# Reading the interface between a minibinder and KdgR

The target is the transcriptional regulator KdgR from Wohlfahrtiimonas chitiniclastica, possibly a single domain of it: MHQTYSIFNDDVDAVLQNLCDVTGESAGIVVADYTETICIKMVESEQALRCSFLPGRVNQLTLGASGKTLLAFKEAAIGNAIIEHAYPKDCPEKETLITDLARIRAQGYGRTMGEIDPGVLGISAPIFRHQSAIAVVTLMAPYFRGSAHETQWIEAILEASAAITALIGHDQ

The starting design is a minibinder of 78 residues: SDDDDSEEDFYNSYSLMQFRFRSKNGKVKGRLYLSRKDGGVRARLDVVLDLDSKEDAEEAFKMFDDVRKVLEDRKEML

Here is the predicted structure of the unmutated complex.
């Protein structure tokens, strides 16, 4: 099967590996495919305790740090259509999602604790092409490690996402 | 699912996320899988312990303490 996102090449792999090295936590690249997220790359931490997942992992775009960050930085019409597809009627879950997306847009990254995977802290930052998020870089860690390191992790992932954006961000 | 305890289903049905553990000398290894179920979280812990020294036993206790820390956060998982 041909890779849909061949623009994520060896230079991108090096940025992802560096993120893993400096944080000590597992890192990956996640893309949107309509209403779902797909993990296309993963570097597993070498720490004794670490999160592990396989490329090809699929989740809903409305859930988790990866999905919500992708959704928050999509073009508004596309993002609204996805929200209405998932929540055709008003409900508390829809309002929570809208509030979360506004927060993510304001701060520039998404963060969740155990939303998809029990015990996992997820932090995601957008990768842009032509002013739209086409992917996120994601960090996944055992939740209990986050309180001491989270600020450093957020800074590292924002630097990684900016570096990847620059690597793929020329007009092609 | 109710009774999918087979090793193949273990790796495939919990499949996309696991906590892995490994001591530096490789003698203490484990995998912890957490999944949501009605009213809670299901946990499966698989370990291999080669306890050749007191240092190996200490690494095993560190691994179980890490498992405890993960499971203590169940309020974040529920």
């Amino acid at each position: 099967m041909h890779q849909t996102y061949s623009i994520f090449n060896d230079d991108v792999d090096a940025v992802l590996q560096n993120l893993c090295d400096v944080t000590g936590e597992s890192a990956g690249i996640v893309v949107a495919d309509y209403t779902e997220t797909i993990c296309i790359k993963m570097v597993e931490s070498e720490q004794a305790l670490r999160c592990s997942f396989l490329p090809g992992r699929v989740n809903q775009l409305t859930l988790g740090a990866s999905g919500k960050t992708l959704l928050a930085f999509k073009e508004a019409a596309i993002g609204n259509a996805i929200i209405e597809h998932a929540y055709p009627k008003d409900c508390p879950e829809k309002e929570t999602l809208i509030t979360d997306l506004a927060r993510i847009r304001a701060q520039g990254y998404g963060r969740t604790m155990g939303e998809i995977d029990p015990g996992v802290l997820g932090i995601s930052a957008p990768i842009f092409r032509h002013q739209s998020a086409i992917a996120v870089v994601t960090l996944m860690a055992p939740y209990f490690r986050g309180s001491a390191h989270e600020t450093q992790w957020i800074e590292a992932i924002l630097e990684a996402s900016a570096a990847i954006t620059a690597l793929i961000g020329h007009d092609q | 699912s109710d009774d999918d305890d087979s090793e193949e289903d273990f790796y495939n049905s919990y499949s996309l996320m696991q906590f892995r553990f490994r001591s530096k000398n490789g003698k203490v290894k484990g995998r912890l899988y957490l999944s949501r179920k009605d009213g809670g979280v299901r946990a499966r812990l698989d370990v291999v312990l080669d306890l050749d020294s007191k240092e190996d036993a200490e690494e095993a206790f560190k691994m179980f303490d890490d498992v405890r820390k993960v499971l203590e956060d169940r309020k974040e998982m529920l």

The site on the target includes a strand from L49 to F53 and its flanking loops, a mostly looped stretch from M113 to V120, and a patch running from M140 to the helical residues Y143 and F144. All structures and binding changes here are computed from modelled interfaces, not measured.

## The binder's first strand

Trial 1 applies M17G/R20L to the starting design, and the variant scores below it. Neither has a reliable placement on the target, so contacts cannot explain the result, and the two substitutions cannot be judged separately.

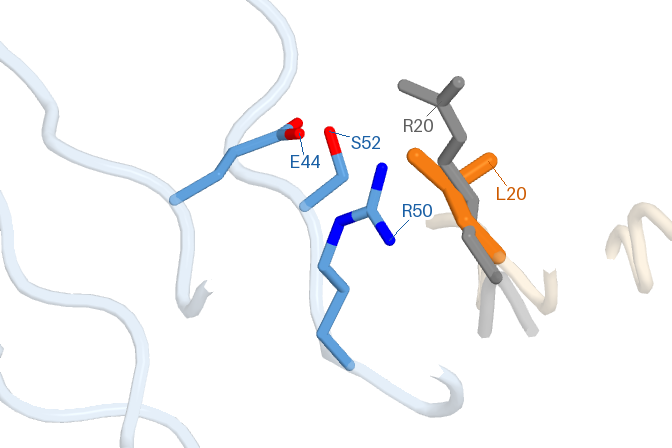
R20L is shown with target E44, R50 and S52, with the old side chain gray, the new one orange and the target's residues blue. Each close-up shows one of several predicted models, with close polar atoms joined by dashes; the text goes by what most predictions agree on, which may be fewer bonds.

In trial 2, M17N makes predicted binding weaker. Asparagine is shorter and more polar than methionine, so lost hydrophobic surface is a possible cause, though both poses are uncertain. The starting design remains the current lead.

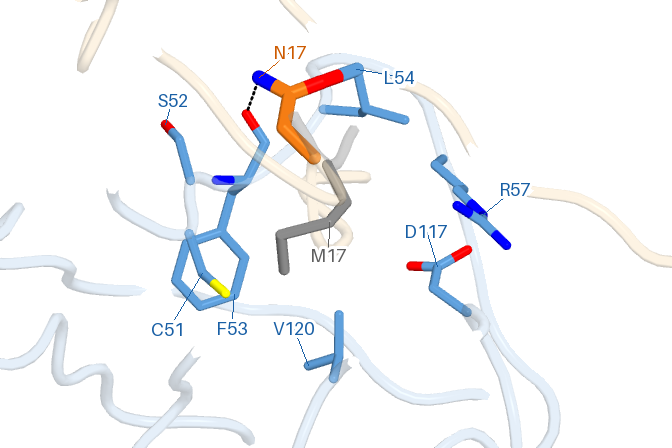
M17N is shown with target C51, S52, F53, D117 and V120.

Trial 3 introduces R20L/F21W, giving a far better predicted binder that becomes the current lead. The complex now has a well-defined pose. Binder L20 lies against target R50 and S52 and forms a backbone-to-backbone hydrogen bond with R50, as paired strands do. Binder W21 rests on target A48 and L49. Leucine plausibly removes repulsion between two arginines while tryptophan adds hydrophobic surface, but this trial cannot divide the credit.

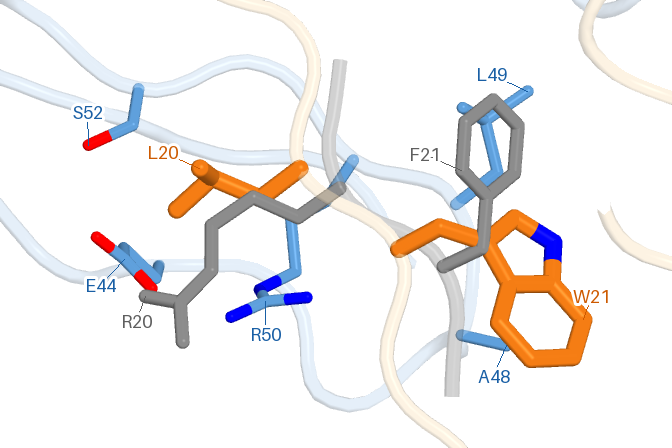
R20L/F21W is shown with target E44, A48, L49, R50 and S52.

Trial 4 makes the reversion W21F, which is expected to hurt. Phenylalanine still touches target A48 and L49, but binder F19 loses its contact with L49. This isolates a contribution from tryptophan, whose larger ring may support the packing around it. W21 stays.

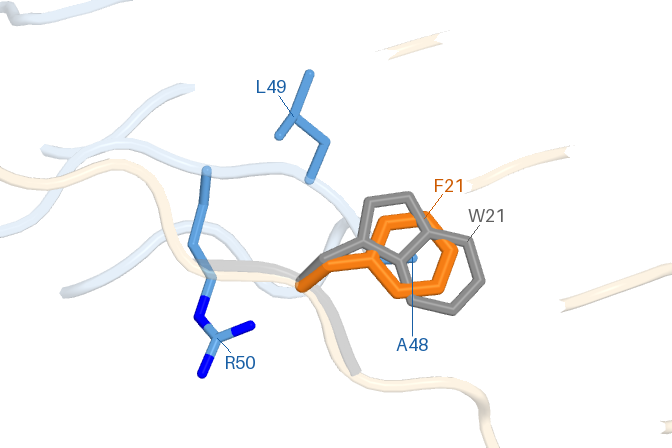
W21F is shown beside target A48, L49 and R50.

## The binder's helices and sheet

Y11K, in trial 5, scores below the current lead. In the binder's first helix, Y11 hydrogen-bonds through its backbone to target R57. Lysine makes no lasting contact, and binder Q18 also loses its packing against target S52. A positive charge near R57 may be unwelcome, which would show how a side chain can disturb even a backbone bond.

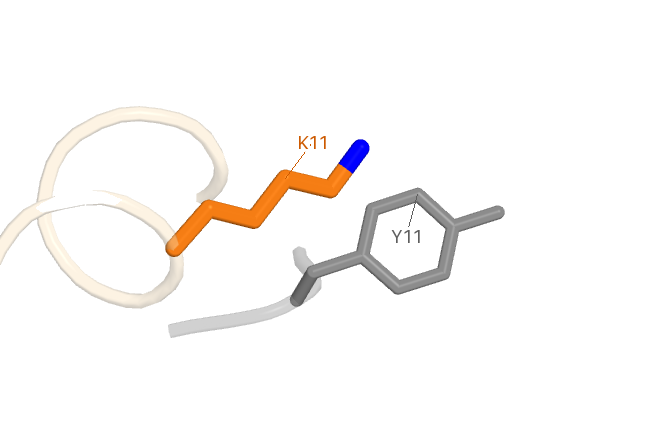
Y11K is shown with the old binder laid onto the new pose and no target residue close enough to draw.

Trial 6 combines L34F/D66K, and predicted binding is much weaker. In the current lead, L34 on the second strand meets target P118, while D66 on the second helix meets target L49. The variant cannot be placed with confidence. The added bulk, the charge reversal or both could be responsible.

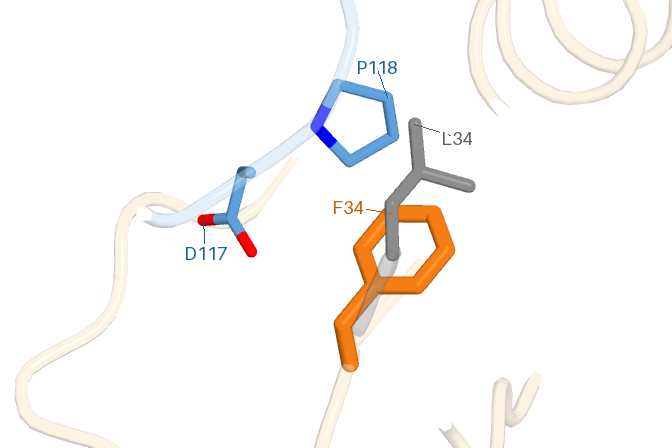
L34F is shown beside target D117 and P118.

Trial 7 tests M17L, which is predicted to destabilize the complex. Binder M17 nestles among target C51, S52, F53, D117, V120 and M140, and its backbone hydrogen-bonds to D117. With leucine, the pose becomes uncertain. Since leucine is also hydrophobic, the pocket probably favors methionine's flexible, unbranched shape.

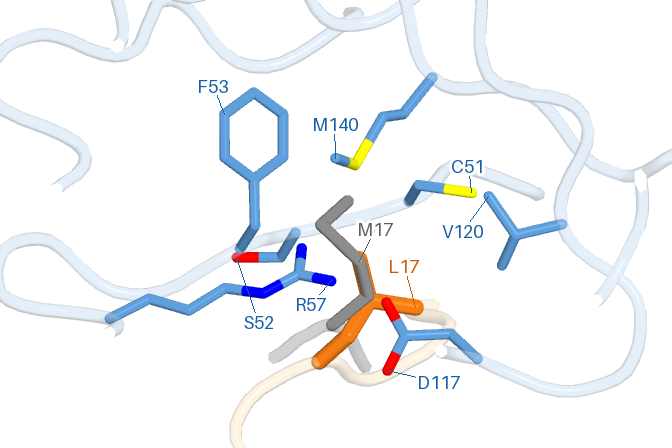
M17L is shown among target C51, S52, F53, D117, V120 and M140.

With W21D, trial 8 produces a far poorer predicted binder. The ring that covers target A48 and L49 gives way to a small charged group, and no dependable pose emerges. Aspartate is costly to remove from water and is likely a poor match for this nonpolar patch.

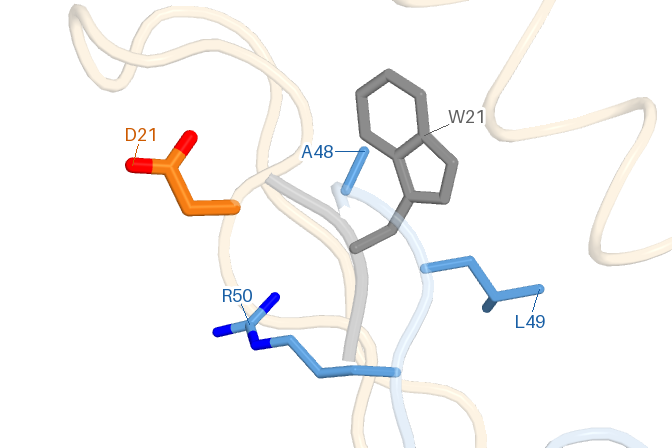
W21D is shown near target A48, L49 and R50, with the variant laid onto the earlier design's pose.

Trial 9 pairs M17Q/K69W and scores far below the current lead. Glutamine brings a polar amide to the methionine pocket, while tryptophan replaces a second-helix lysine that lies against target F144. The variant's placement is unresolved, and neither substitution can be blamed alone. The current lead still carries only R20L/F21W.

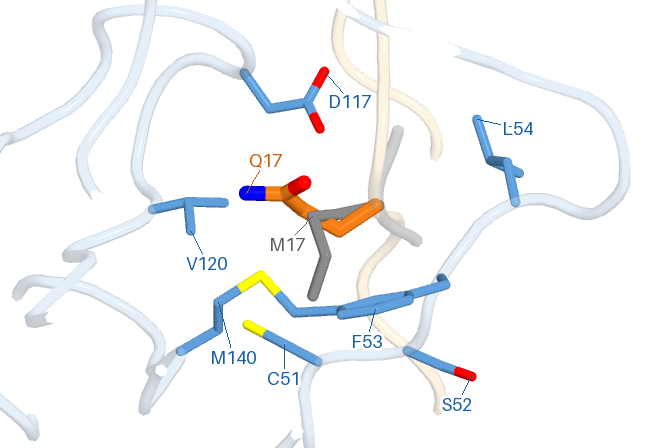
M17Q is shown among target C51, S52, F53, D117, V120 and M140.

## Around target E44 and R50

In trial 10, R22D is predicted to stabilize the complex, and it joins the current lead. Binder R22 forms a salt bridge with target E44 and a hydrogen bond to the backbone of target S45, but it also presses against the positively charged target R50. Aspartate gives up the E44 and S45 bonds, keeps the backbone pairing with target A48, and forms a salt bridge with R50.

Elsewhere, binder Y11 gains contact with target L54, binder E76 leaves target M113 and Y143, and binder R31 brings its own positive charge near R50. Turning repulsion into attraction at position 22 appears to outweigh the costs. An existing salt bridge should therefore be weighed against all the charges around it.

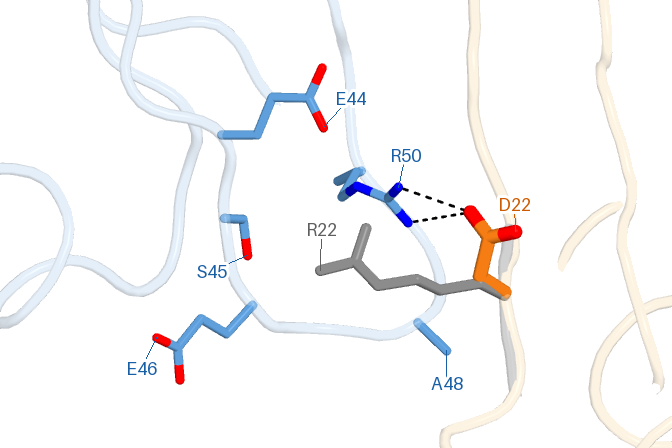
R22D is shown with target E44, S45, E46, A48 and R50.

## The target loop around P118

Trial 11 makes R36W, and predicted binding is much weaker. On the binder's second strand, R36 hydrogen-bonds to the backbone of target G114 and leans on target P118. The tryptophan variant has no trustworthy pose, so its contacts are unknown.

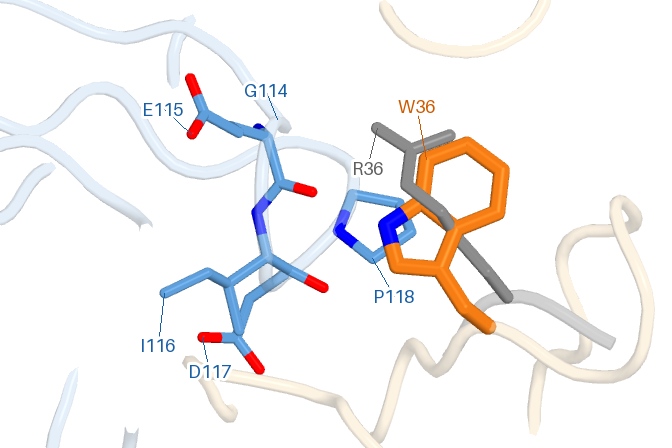
R36W is shown near target G114 through P118, with the variant laid onto the earlier design's pose.

R36F, in trial 12, scores far below the current lead. Again the placement is uncertain. Phenylalanine has no side-chain hydrogen-bond donor, and neither ring shares arginine's charge or flexibility, which may suit the target loop's backbone oxygens and acidic residues.

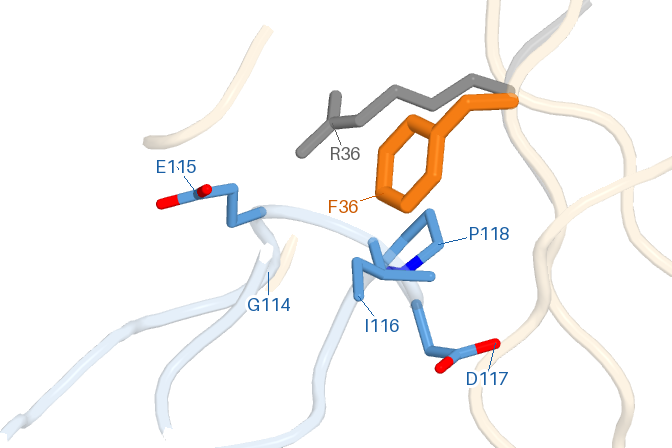
R36F is shown near target G114 through P118, with the variant laid onto the earlier design's pose.

Trial 13 joins Y11K/R36W, a combination predicted to destabilize the complex greatly. Here binder W36 hydrogen-bonds to the backbone of target G114 and E115 and contacts G114 and P118, and binder M77 also reaches P118. However, binder K11 lacks tyrosine's contacts with target L54 and R57, binder N12 loses its backbone bond to R57, and binder L16 leaves target N59 and I116. Each substitution has already scored poorly alone, and reasonable local contacts do not rescue the pair. Y11 and R36 stay.

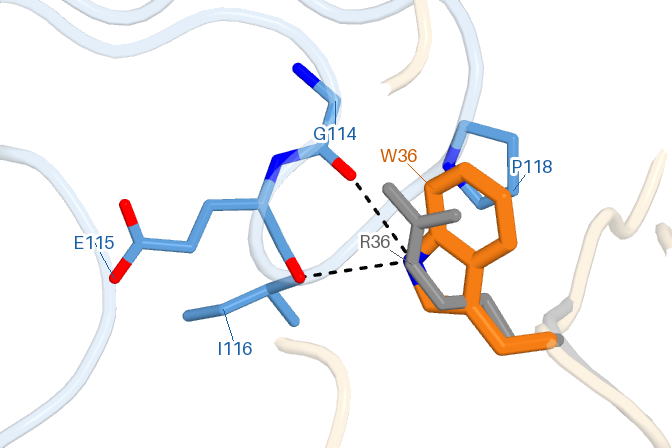
R36W is shown with target G114, E115, I116 and P118.

Trial 14 makes R74V, which scores above the current lead and is carried forward. Arginine at this second-helix position has no consistent contact with the target, whereas valine settles against target P118. A compact hydrophobic side chain plausibly suits the proline ring, enough to offset the lost contact between binder M17 and target V120.

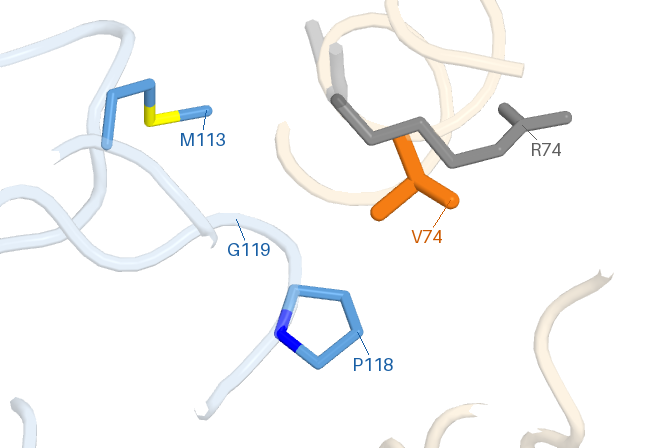
R74V is shown beside target M113, P118 and G119.

## The binder's sheet against target L49 and P118

Trial 15 repeats W21F on this background and yields a poorer predicted binder. Both rings touch target A48 and L49, so the contacts do not explain the difference, although the preference for tryptophan agrees with trial 4.

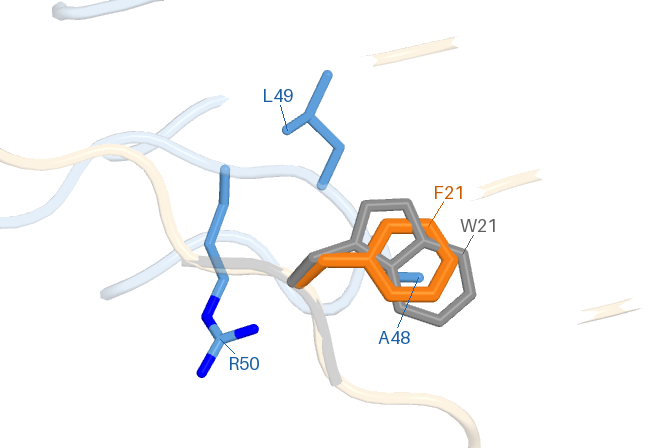
W21F is shown with target A48, L49 and R50.

In trial 16, V41W is expected to hurt. Either side chain on the binder's third strand reaches target P118, but the variant loses the hydrogen bond from binder R36 to the backbone of target G114. The large ring may crowd the arginine without gaining a new partner.

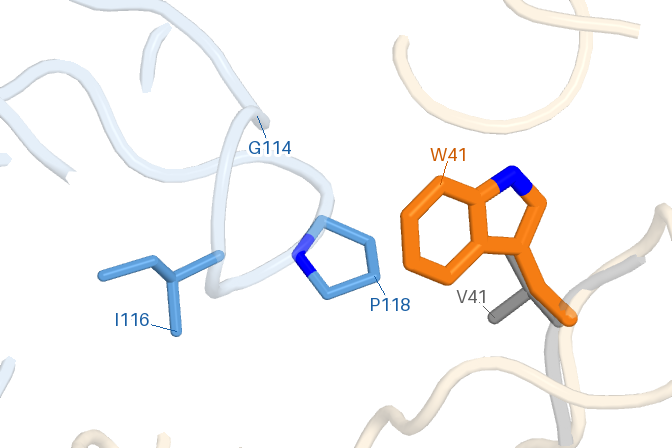
V41W is shown beside target G114, I116 and P118.

Trial 17 tests S35A, and predicted binding is essentially unchanged. Serine and alanine both only graze target P118, suggesting that the hydroxyl matters little to the interface. The current lead keeps S35.

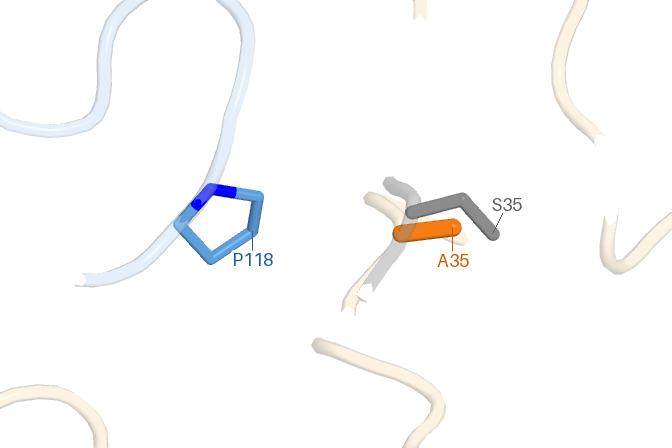
S35A is shown beside target P118.

With W21I in trial 18, predicted binding is weaker. Isoleucine keeps the contact with target L49 but not with A48. Binder D22 loses its salt bridge to target R50, and binder L16 loses target V58. In exchange, binder M17 regains target V120, binder D66 meets target F144, and binder R31 is no longer close to R50. These gains apparently fall short, perhaps because the broad tryptophan ring also helps position its neighbors.

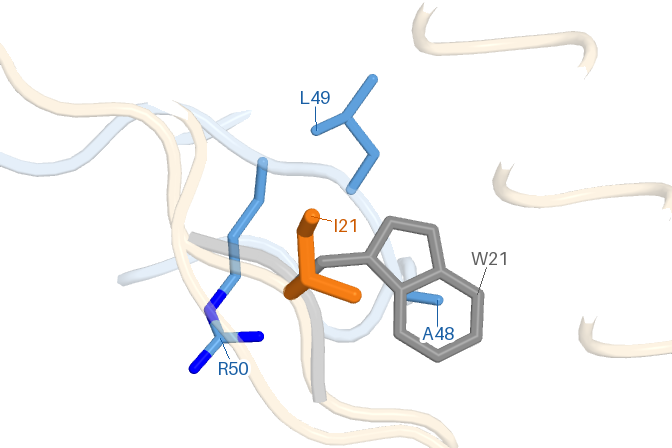
W21I is shown with target A48, L49 and R50.

## The whole interface

The best design of the series carries R20L/F21W/R22D/R74V, scores far above the start and has a confidently predicted interface: SDDDDSEEDFYNSYSLMQFLWDSKNGKVKGRLYLSRKDGGVRARLDVVLDLDSKEDAEEAFKMFDDVRKVLEDVKEML

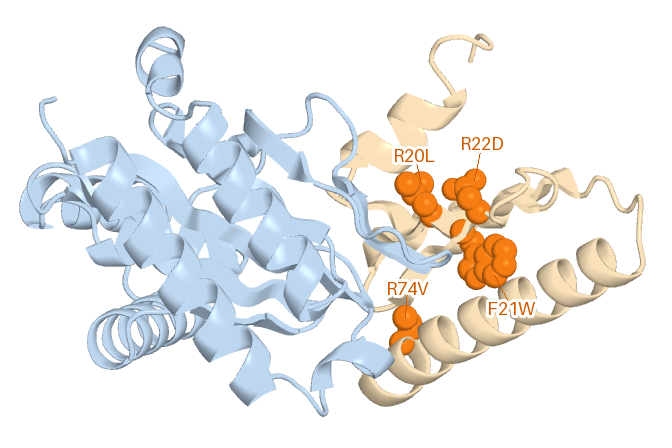
The final complex is shown with the target pale blue, the binder pale orange and the side chains that differ from the start as orange spheres.

The predictions favor a binder whose first strand pairs with the target's, through backbone bonds from binder L16, Q18, L20 and D22 to target L54, S52, R50 and A48, respectively. Along that binder strand, they favor methionine at 17 for the pocket beside target F53 and M140, and tryptophan at 21 over target A48 and L49. Facing target R50, they favor aspartate at 22 and leucine at 20, though the leucine's effect is never isolated.

Around target P118, the preferred binder offers the aliphatic side chains L34, V41 and V74, with R36 reaching the loop's backbone. On the flanks, binder Y11 meets target L54 and R57, while binder K69, V70 and D73 lie against target F144, although none of those three is tested alone.

The predictions disfavor leucine or asparagine at binder position 17, smaller or acidic residues at 21, lysine at 11, arginine at 22 or 74, and bulky aromatic rings at 36 or 41.